Side-chain substitutions in a nanobody against a Ralstonia ferredoxin

A small, acidic protein surface poses a problem of desolvation. Its charged and polar groups are already well served by water, and a binder that covers the nonpolar atoms among them must either leave those groups wet or supply new partners for them. The target here was such a protein, the ferredoxin component of the naphthalene 1,2-dioxygenase/salicylate 5-hydroxylase systems of Ralstonia sp., and the binder was a 122-residue nanobody (VHH). All structures and binding outcomes described here were computed rather than measured.

Target sequence: MTQNWIDAACLDDIPEGDVVGVKVNGKEIALYEVEGEIYATDNLCTHGAARMSDGFLEGREIECPLHQGRFDVCTGKALCTPLTKDIKTYPVKIENMRVMLKME

Starting nanobody: DVQLVESGGGLVQPGGSLRLSCAASGFTFSLYAMGWFRQAPGKEREFIGAIEPGDGDTWYAYSEKGRFTISRDNSKNTLYLQMNSLRPEDTAVYYCAAKPMSLDKKPGRTYWGQGTLVTVSS

The two are predicted to dock like this:
Amino acid sequence: MTQNWIDAACLDDIPEGDVVGVKVNGKEIALYEVEGEIYATDNLCTHGAARMSDGFLEGREIECPLHQGRFDVCTGKALCTPLTKDIKTYPVKIENMRVMLKME
Amino acid sequence: DVQLVESGGGLVQPGGSLRLSCAASGFTFSLYAMGWFRQAPGKEREFIGAIEPGDGDTWYAYSEKGRFTISRDNSKNTLYLQMNSLRPEDTAVYYCAAKPMSLDKKPGRTYWGQGTLVTVSS
Repeated sequence: MTQNWIDAACLDDIPEGDVVGVKVNGKEIALYEVEGEIYATDNLCTHGAARMSDGFLEGREIECPLHQGRFDVCTGKALCTPLTKDIKTYPVKIENMRVMLKME
Repeated sequence: DVQLVESGGGLVQPGGSLRLSCAASGFTFSLYAMGWFRQAPGKEREFIGAIEPGDGDTWYAYSEKGRFTISRDNSKNTLYLQMNSLRPEDTAVYYCAAKPMSLDKKPGRTYWGQGTLVTVSS
């Protein structure tokens, strides 16, 4: 499957130091602002019951609600128990104040 | 204007207890998830736990093992952190945070209080 750059959000809609959820082609994606850069992951936690966008972002680490883990948003690495799976990340670029994601 | 004001910090002996409060204004308190964080000297800020909007469930950092209890009183717009069996390593600035639920409405930002210092020392 060819991956394409898809328009996900206006850059101005992403608060500094925070996370928001968006839907892109029917998929829920979390967008994070960390020190001037935008990162993206699946919005549903790896256990599927909670959303990253409902969690608390501190620096580059997101606490997913309902005991479902802590993740590095830049790499997708789970930072809690070894039983927690990493979360999928997506390449991001900014064009004309639009946040573009690379997705299949 | 959203405001979050923590109080109840201070000096406490090891093994002691403290209850922190976070007074909230400028938003509909019961519609926000509320959380507690702390930052020890020279360390990154860390998550303690949070409570869902309304009379929802609490959740705690994976490493937290039952010494701390989060509650909310929606009639007083106040979030609480009950801390028991305090240890010197609990010394930190404690912050409350407020976050609206996303995806059912326009994205909301996280709001932070100024912090209250807890010192656990003999």

Residues are numbered sequentially along each chain, not by an antibody scheme. Each step made one substitution in the working design, meaning the best design up to that point, and was compared with it. The starting nanobody had no reliably predicted position on the target.

The first step, K99D in CDR3, had a negative predicted effect and was dropped. It replaced a long, positively charged side chain with a short, negatively charged one. Neither version could be placed with confidence, so no particular contact accounted for the result, although the charge reversal plausibly suited an acidic target poorly.

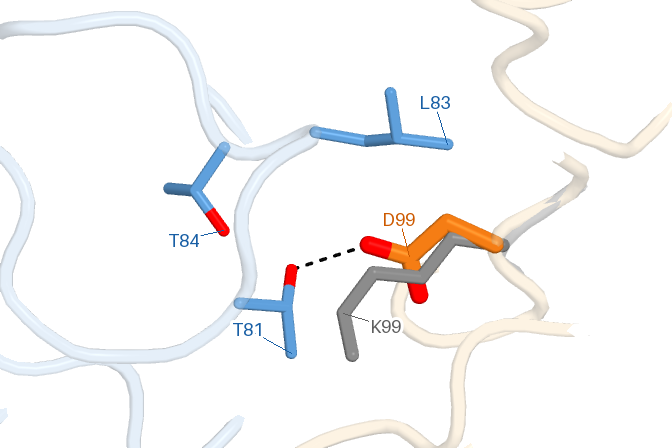
K99D with the old side chain in gray, the new one in orange and target T81, L83 and T84 in blue, the old binder being laid onto the new pose. The close-ups each come from a single predicted structure, whose polar contacts are dashed; only those that persist from model to model count as bonds in the text.

A98V, at the base of CDR3, was also expected to reduce affinity, and alanine stayed. The docking was uncertain before and after. Valine branches close to the backbone and may have crowded the foot of the loop, but this was an inference from its shape alone.

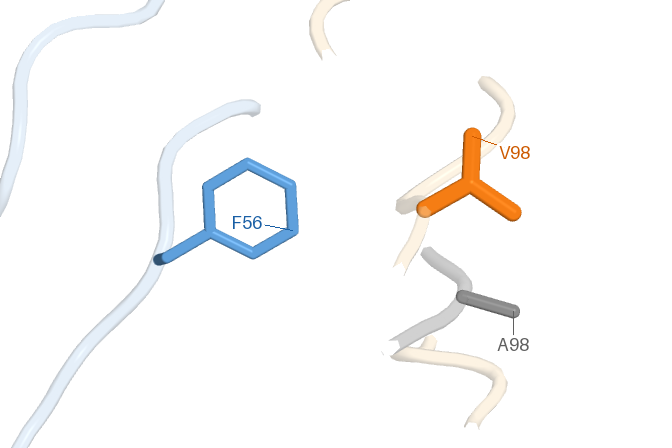
The binder's A98V substitution, shown with target F56.

T58L in CDR2 left predicted affinity about where it was and was not adopted. Trading a small hydroxyl-bearing side chain for a larger hydrocarbon produced no dependable binding arrangement, so there were no contacts to compare.

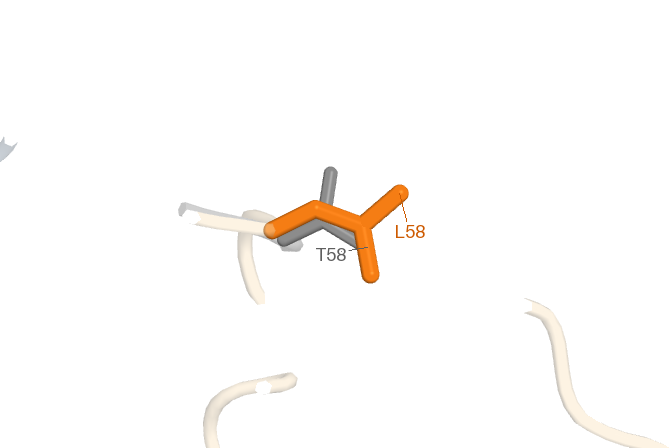
T58L on the binder, with no target residue close enough to draw.

For S102P in CDR3 the predicted effect was neutral, and serine was retained. Proline restricts the backbone and removes both the hydroxyl and the amide hydrogen. With the complex still unresolved, neither the stiffening nor the loss of hydrogen-bond donors made an evident difference.

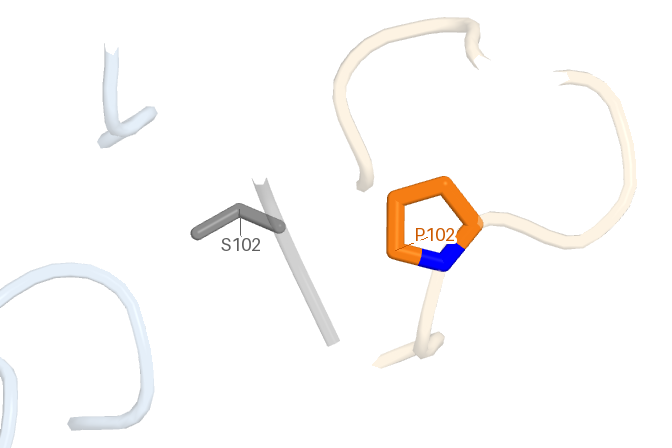
S102P with the old binder laid onto the new pose and no target residue within drawing range.

G108K, further along CDR3, made no appreciable difference to expected affinity and was set aside. The nanobody still lacked a credible position, which suggested that simply adding positive charge was not enough to settle it on this acidic protein.

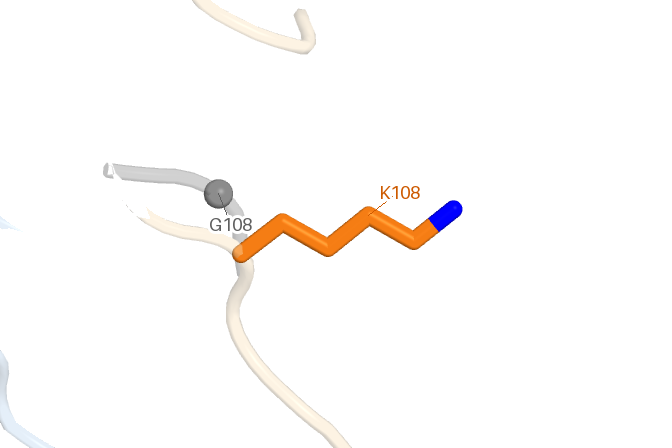
The binder's G108K substitution, with no target residue near enough to show.

S102K had a negative predicted effect, leaving the starting sequence as the working design. Lysine brought length and charge to a position where compact proline had been tolerated. Without a trustworthy model of either complex, the reason for the difference remained open.

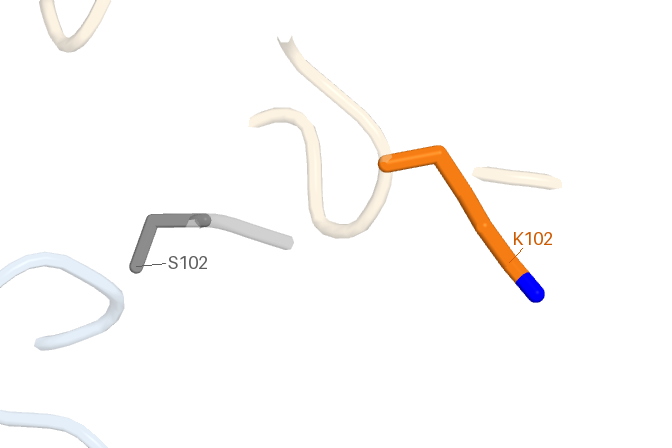
S102K with the old binder superimposed on the new pose and no target residue close enough to draw.

K105L in CDR3 was expected to enhance affinity and was carried forward. With lysine the nanobody had had no convincing placement, whereas the new design docked with L105 against target V22. Leucine and valine can shed water and meet without burying a charge, so this nonpolar pairing may have helped CDR3 settle on the target's strand.

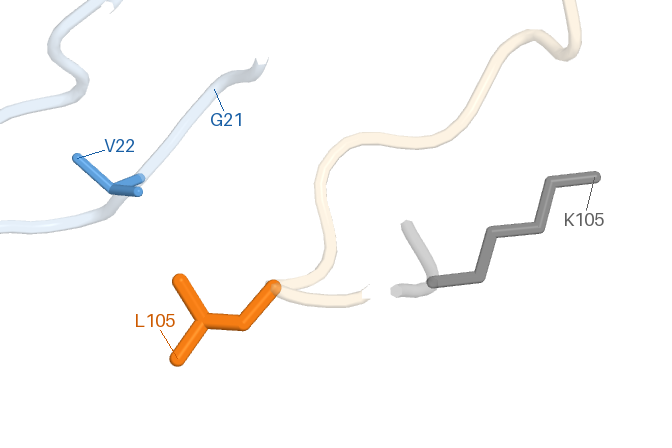
K105L with target G21 and V22, the old binder laid onto the new pose.

The predicted effect of G35W in CDR1 was strongly negative, and glycine was kept. G35 had only grazed target F56, and with tryptophan the complex could no longer be modelled reliably. A light contact did not necessarily mean that there was space to fill. The indole probably took up room needed by F56 or by neighbouring binder side chains.

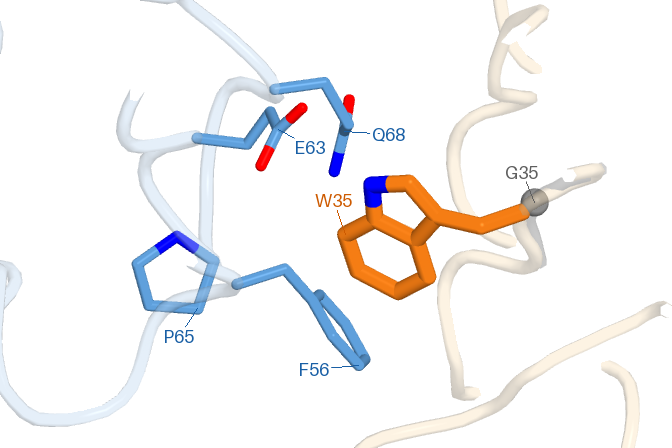
G35W with target F56, E63, P65 and Q68, the old binder overlaid on the new pose.

A33I, also in CDR1, had a positive predicted effect and joined the working design. Alanine had scarcely reached target F56, while isoleucine rested against both F56 and D54. Hydrogen bonds appeared elsewhere too, from binder K99 to the backbone of target G55 and from binder S102 to target S53 and D54. The larger aliphatic side chain seemed to fill a gap beside the aromatic ring, and the closer fit may have brought CDR3 into register with its polar partners.

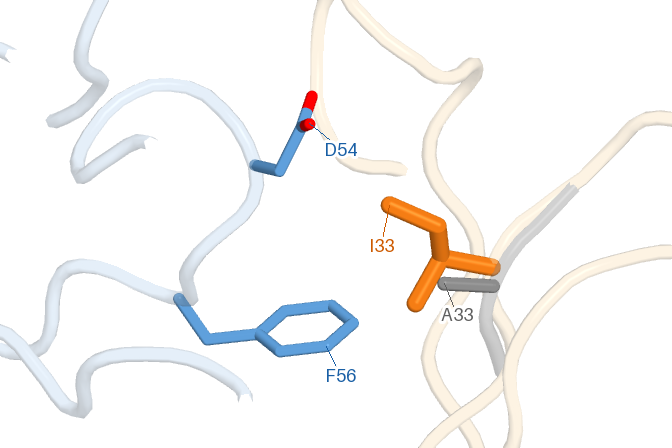
The binder's A33I substitution, shown with target D54 and F56.

P100A in CDR3 was expected to reduce affinity, so proline remained. Either residue made only glancing contact with target D54. Elsewhere, binder S102 lost its hydrogen bond to D54, binder R109 left target P15, and binder Y62 exchanged packing against target T81 for a hydrogen bond to the backbone of target H67. Proline's contribution was therefore probably indirect, with its ring holding the loop in a shape that presented other residues well.

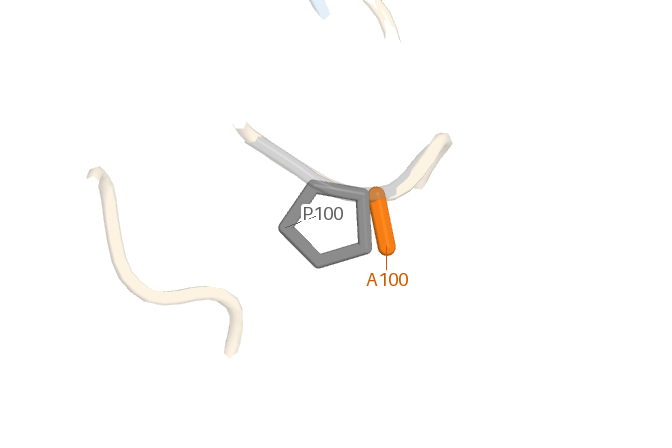
P100A on the binder, with no target residue within drawing range.

With E52L in CDR2 the predicted effect was positive, and the substitution was adopted. Glutamate had merely brushed target L66, but leucine packed against it. A carboxylate is costly to dehydrate beside a hydrocarbon that offers it no partner. Leucine, of broadly similar size, likely removed that cost while covering more of the nonpolar surface.

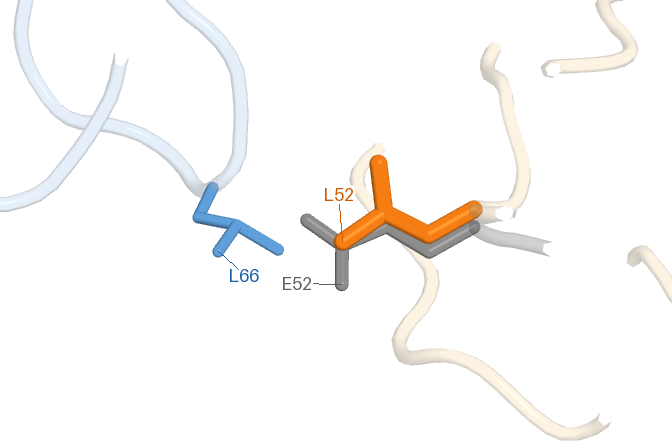
The binder's E52L substitution, shown with target L66.

M101L in CDR3 was expected to enhance affinity slightly and was carried forward. Methionine had lain against target D54, whereas leucine hardly reached it, so the contacts did not explain the gain. The less flexible leucine may have been a little easier to hold in place within the loop.

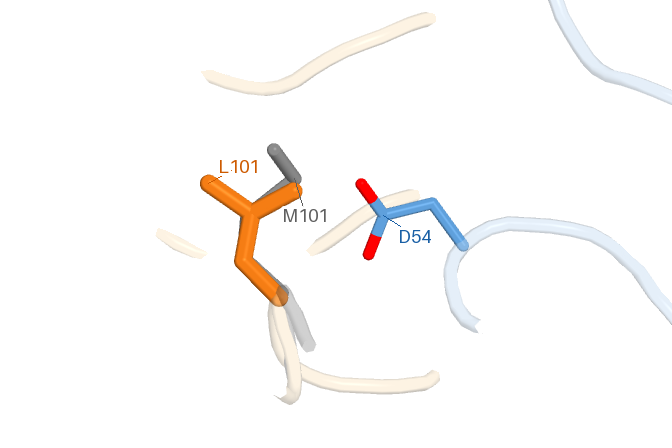
M101L on the binder, together with target D54.

D104Y in CDR3 had a slightly negative predicted effect and was not kept. Neither side chain engaged the target consistently. The backbone of binder F47 gained a hydrogen bond to target E58 and binder S102 settled against target S53, while binder A97 and P107 lost their packing on target F56 and D13, respectively. The aromatic ring apparently found no partner of its own, and the small penalty may have come from these shifts elsewhere.

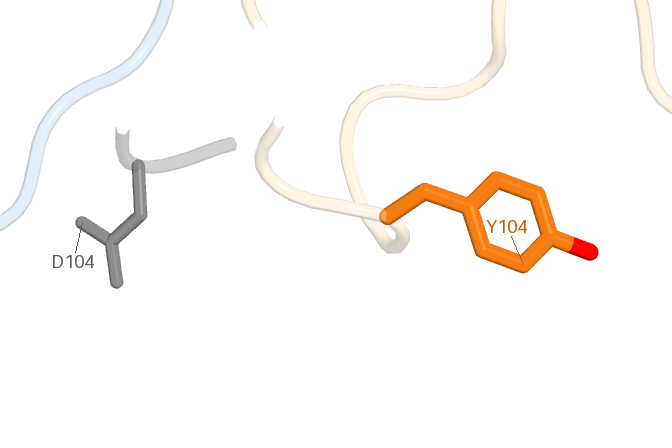
D104Y with the old binder laid onto the new pose and no target residue near enough to show.

D104G left expected affinity essentially unchanged, and aspartate stayed. Glycine likewise had no lasting contact with the target. Binder L105 gained packing against target R51, and binder K106 formed a salt bridge with target D13 and a hydrogen bond between its backbone and that of target G21. In return, binder P107 came away from target D13 and binder R109 from target P15. The more flexible loop seemed to trade one set of interactions for another of similar worth.

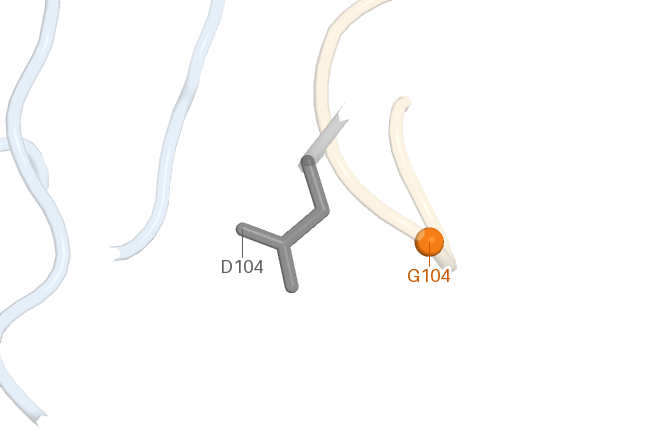
D104G with the old binder superimposed on the new pose and no target residue close enough to draw.

T58L, tried again in the now docked working design, once more had a neutral predicted effect and was left out. Threonine and leucine each just skimmed target L66. Binder W59 gained packing on target C64, binder Y62 did so on target P82, and the backbone of binder Y60 formed a hydrogen bond to target H67, while binder A97 parted from target F56. Unlike leucine at position 52, leucine here made no closer contact with L66, which may be why it brought no benefit.

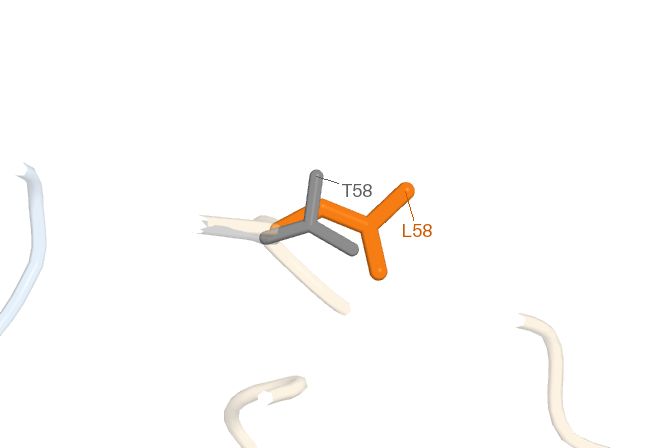
The binder's T58L substitution, with no target residue within drawing range.

R109Y in CDR3 was expected to reduce affinity greatly and was rejected. Arginine had lain against target P15, and with tyrosine the nanobody lost its well-defined placement altogether. That packing alone hardly explained so large a change. Arginine's charge or flexible reach may also have mattered, given that P15 lies among acidic target residues.

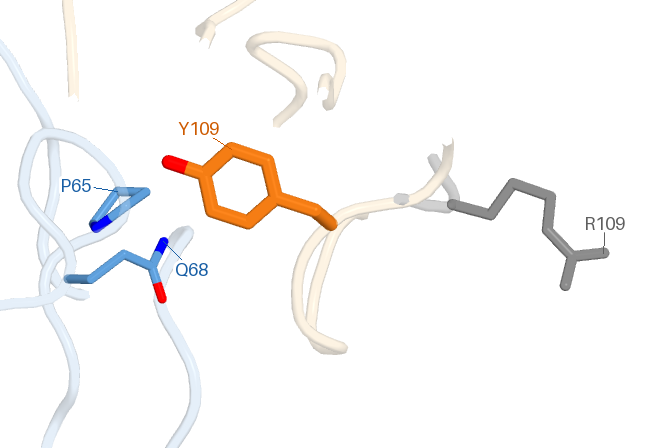
R109Y with target P65 and Q68, the old binder laid onto the new pose.

For G108R the predicted effect was slightly negative, so glycine was retained. G108 had sat in faint contact with target P15, D18, V19 and V20, and arginine kept this only with the valines. Binder F37 lost its packing on target E58, and binder R45 lost its salt bridge to it. Meanwhile binder F47 gained packing and a backbone hydrogen bond with E58, and binder Y62 met target H67. As with lysine earlier, positive charge here brought no advantage. Arginine formed no salt bridge of its own, and the rearrangement around E58 may have been a slightly poor exchange.

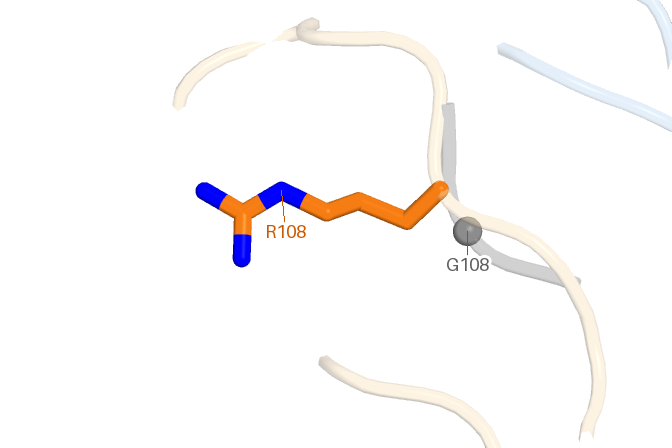
G108R on the binder, with no target residue near enough to show.

W59V in CDR2 had a large negative predicted effect, and tryptophan stayed. The indole had rested on target P65 and L66, and valine still met both and reached H67 as well. Binder R45 and Y62 gained packing on target E58 and P82, respectively, while binder F37 lost its contact with E58. These changes did not account for the size of the drop. A broad, flat ring probably covered the proline and leucine far better than a small branched side chain could, even one with more neighbours.

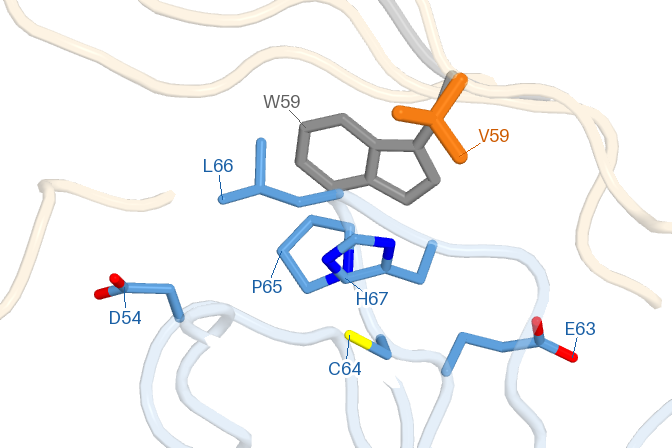
The binder's W59V substitution, shown with target D54, E63, C64, P65, L66 and H67.

The best design overall carried A33I, E52L, M101L and K105L. It was predicted to bind far better than the starting nanobody, although its modelled interface was only moderately certain.

Final nanobody: DVQLVESGGGLVQPGGSLRLSCAASGFTFSLYIMGWFRQAPGKEREFIGAILPGDGDTWYAYSEKGRFTISRDNSKNTLYLQMNSLRPEDTAVYYCAAKPLSLDLKPGRTYWGQGTLVTVSS

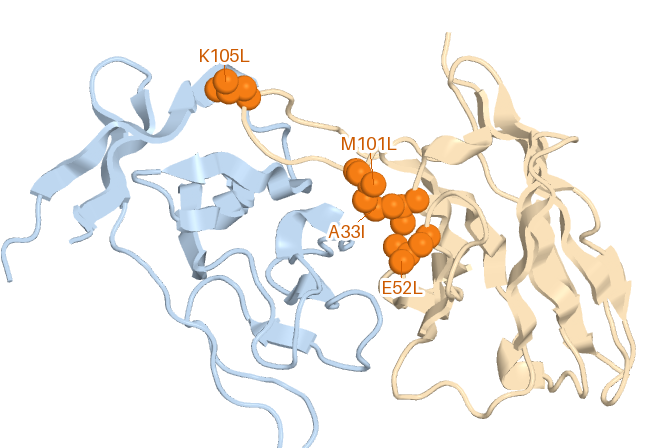
The whole final complex, with the target in pale blue, the binder in pale orange and the side chains that differ from the start as orange spheres.

Taken together, the predictions favored a binder that covered the target's exposed nonpolar side chains and met the surrounding acids with polar partners. Target F56 was the centre of the modelled interface, enclosed by binder I33, F37, A50, A97, K99 and T110. A medium-sized aliphatic residue suited position 33, with glycine preferred over tryptophan at 35. The adjoining patch at target P65 and L66 called for a broad aromatic ring at binder position 59 and leucine rather than glutamate at 52, while binder D57 also lay against L66 and binder F47 against target E63. Leucine was favored at 105 and marginally at 101, though neither was among the firm contacts of the final model.

Around this core, binder K99 formed a salt bridge with target D18 and hydrogen bonds to the backbone of target S53 and G55, and framework R45 paired with target E58. Binder T110 hydrogen-bonded to target D18, and the backbone of binder S102 to target D54. Binder P107 and R109 rested on target D13 and P15, respectively. Several of these positions were never varied, so their roles were inferred from the model alone.

The predictions favored keeping lysine at 99, proline at 100 and arginine at 109, and gave no reward for extra positive charge at 102 or 108 or for an aromatic ring at 104. They weighed most heavily against crowding position 35, replacing R109 with tyrosine and shrinking W59.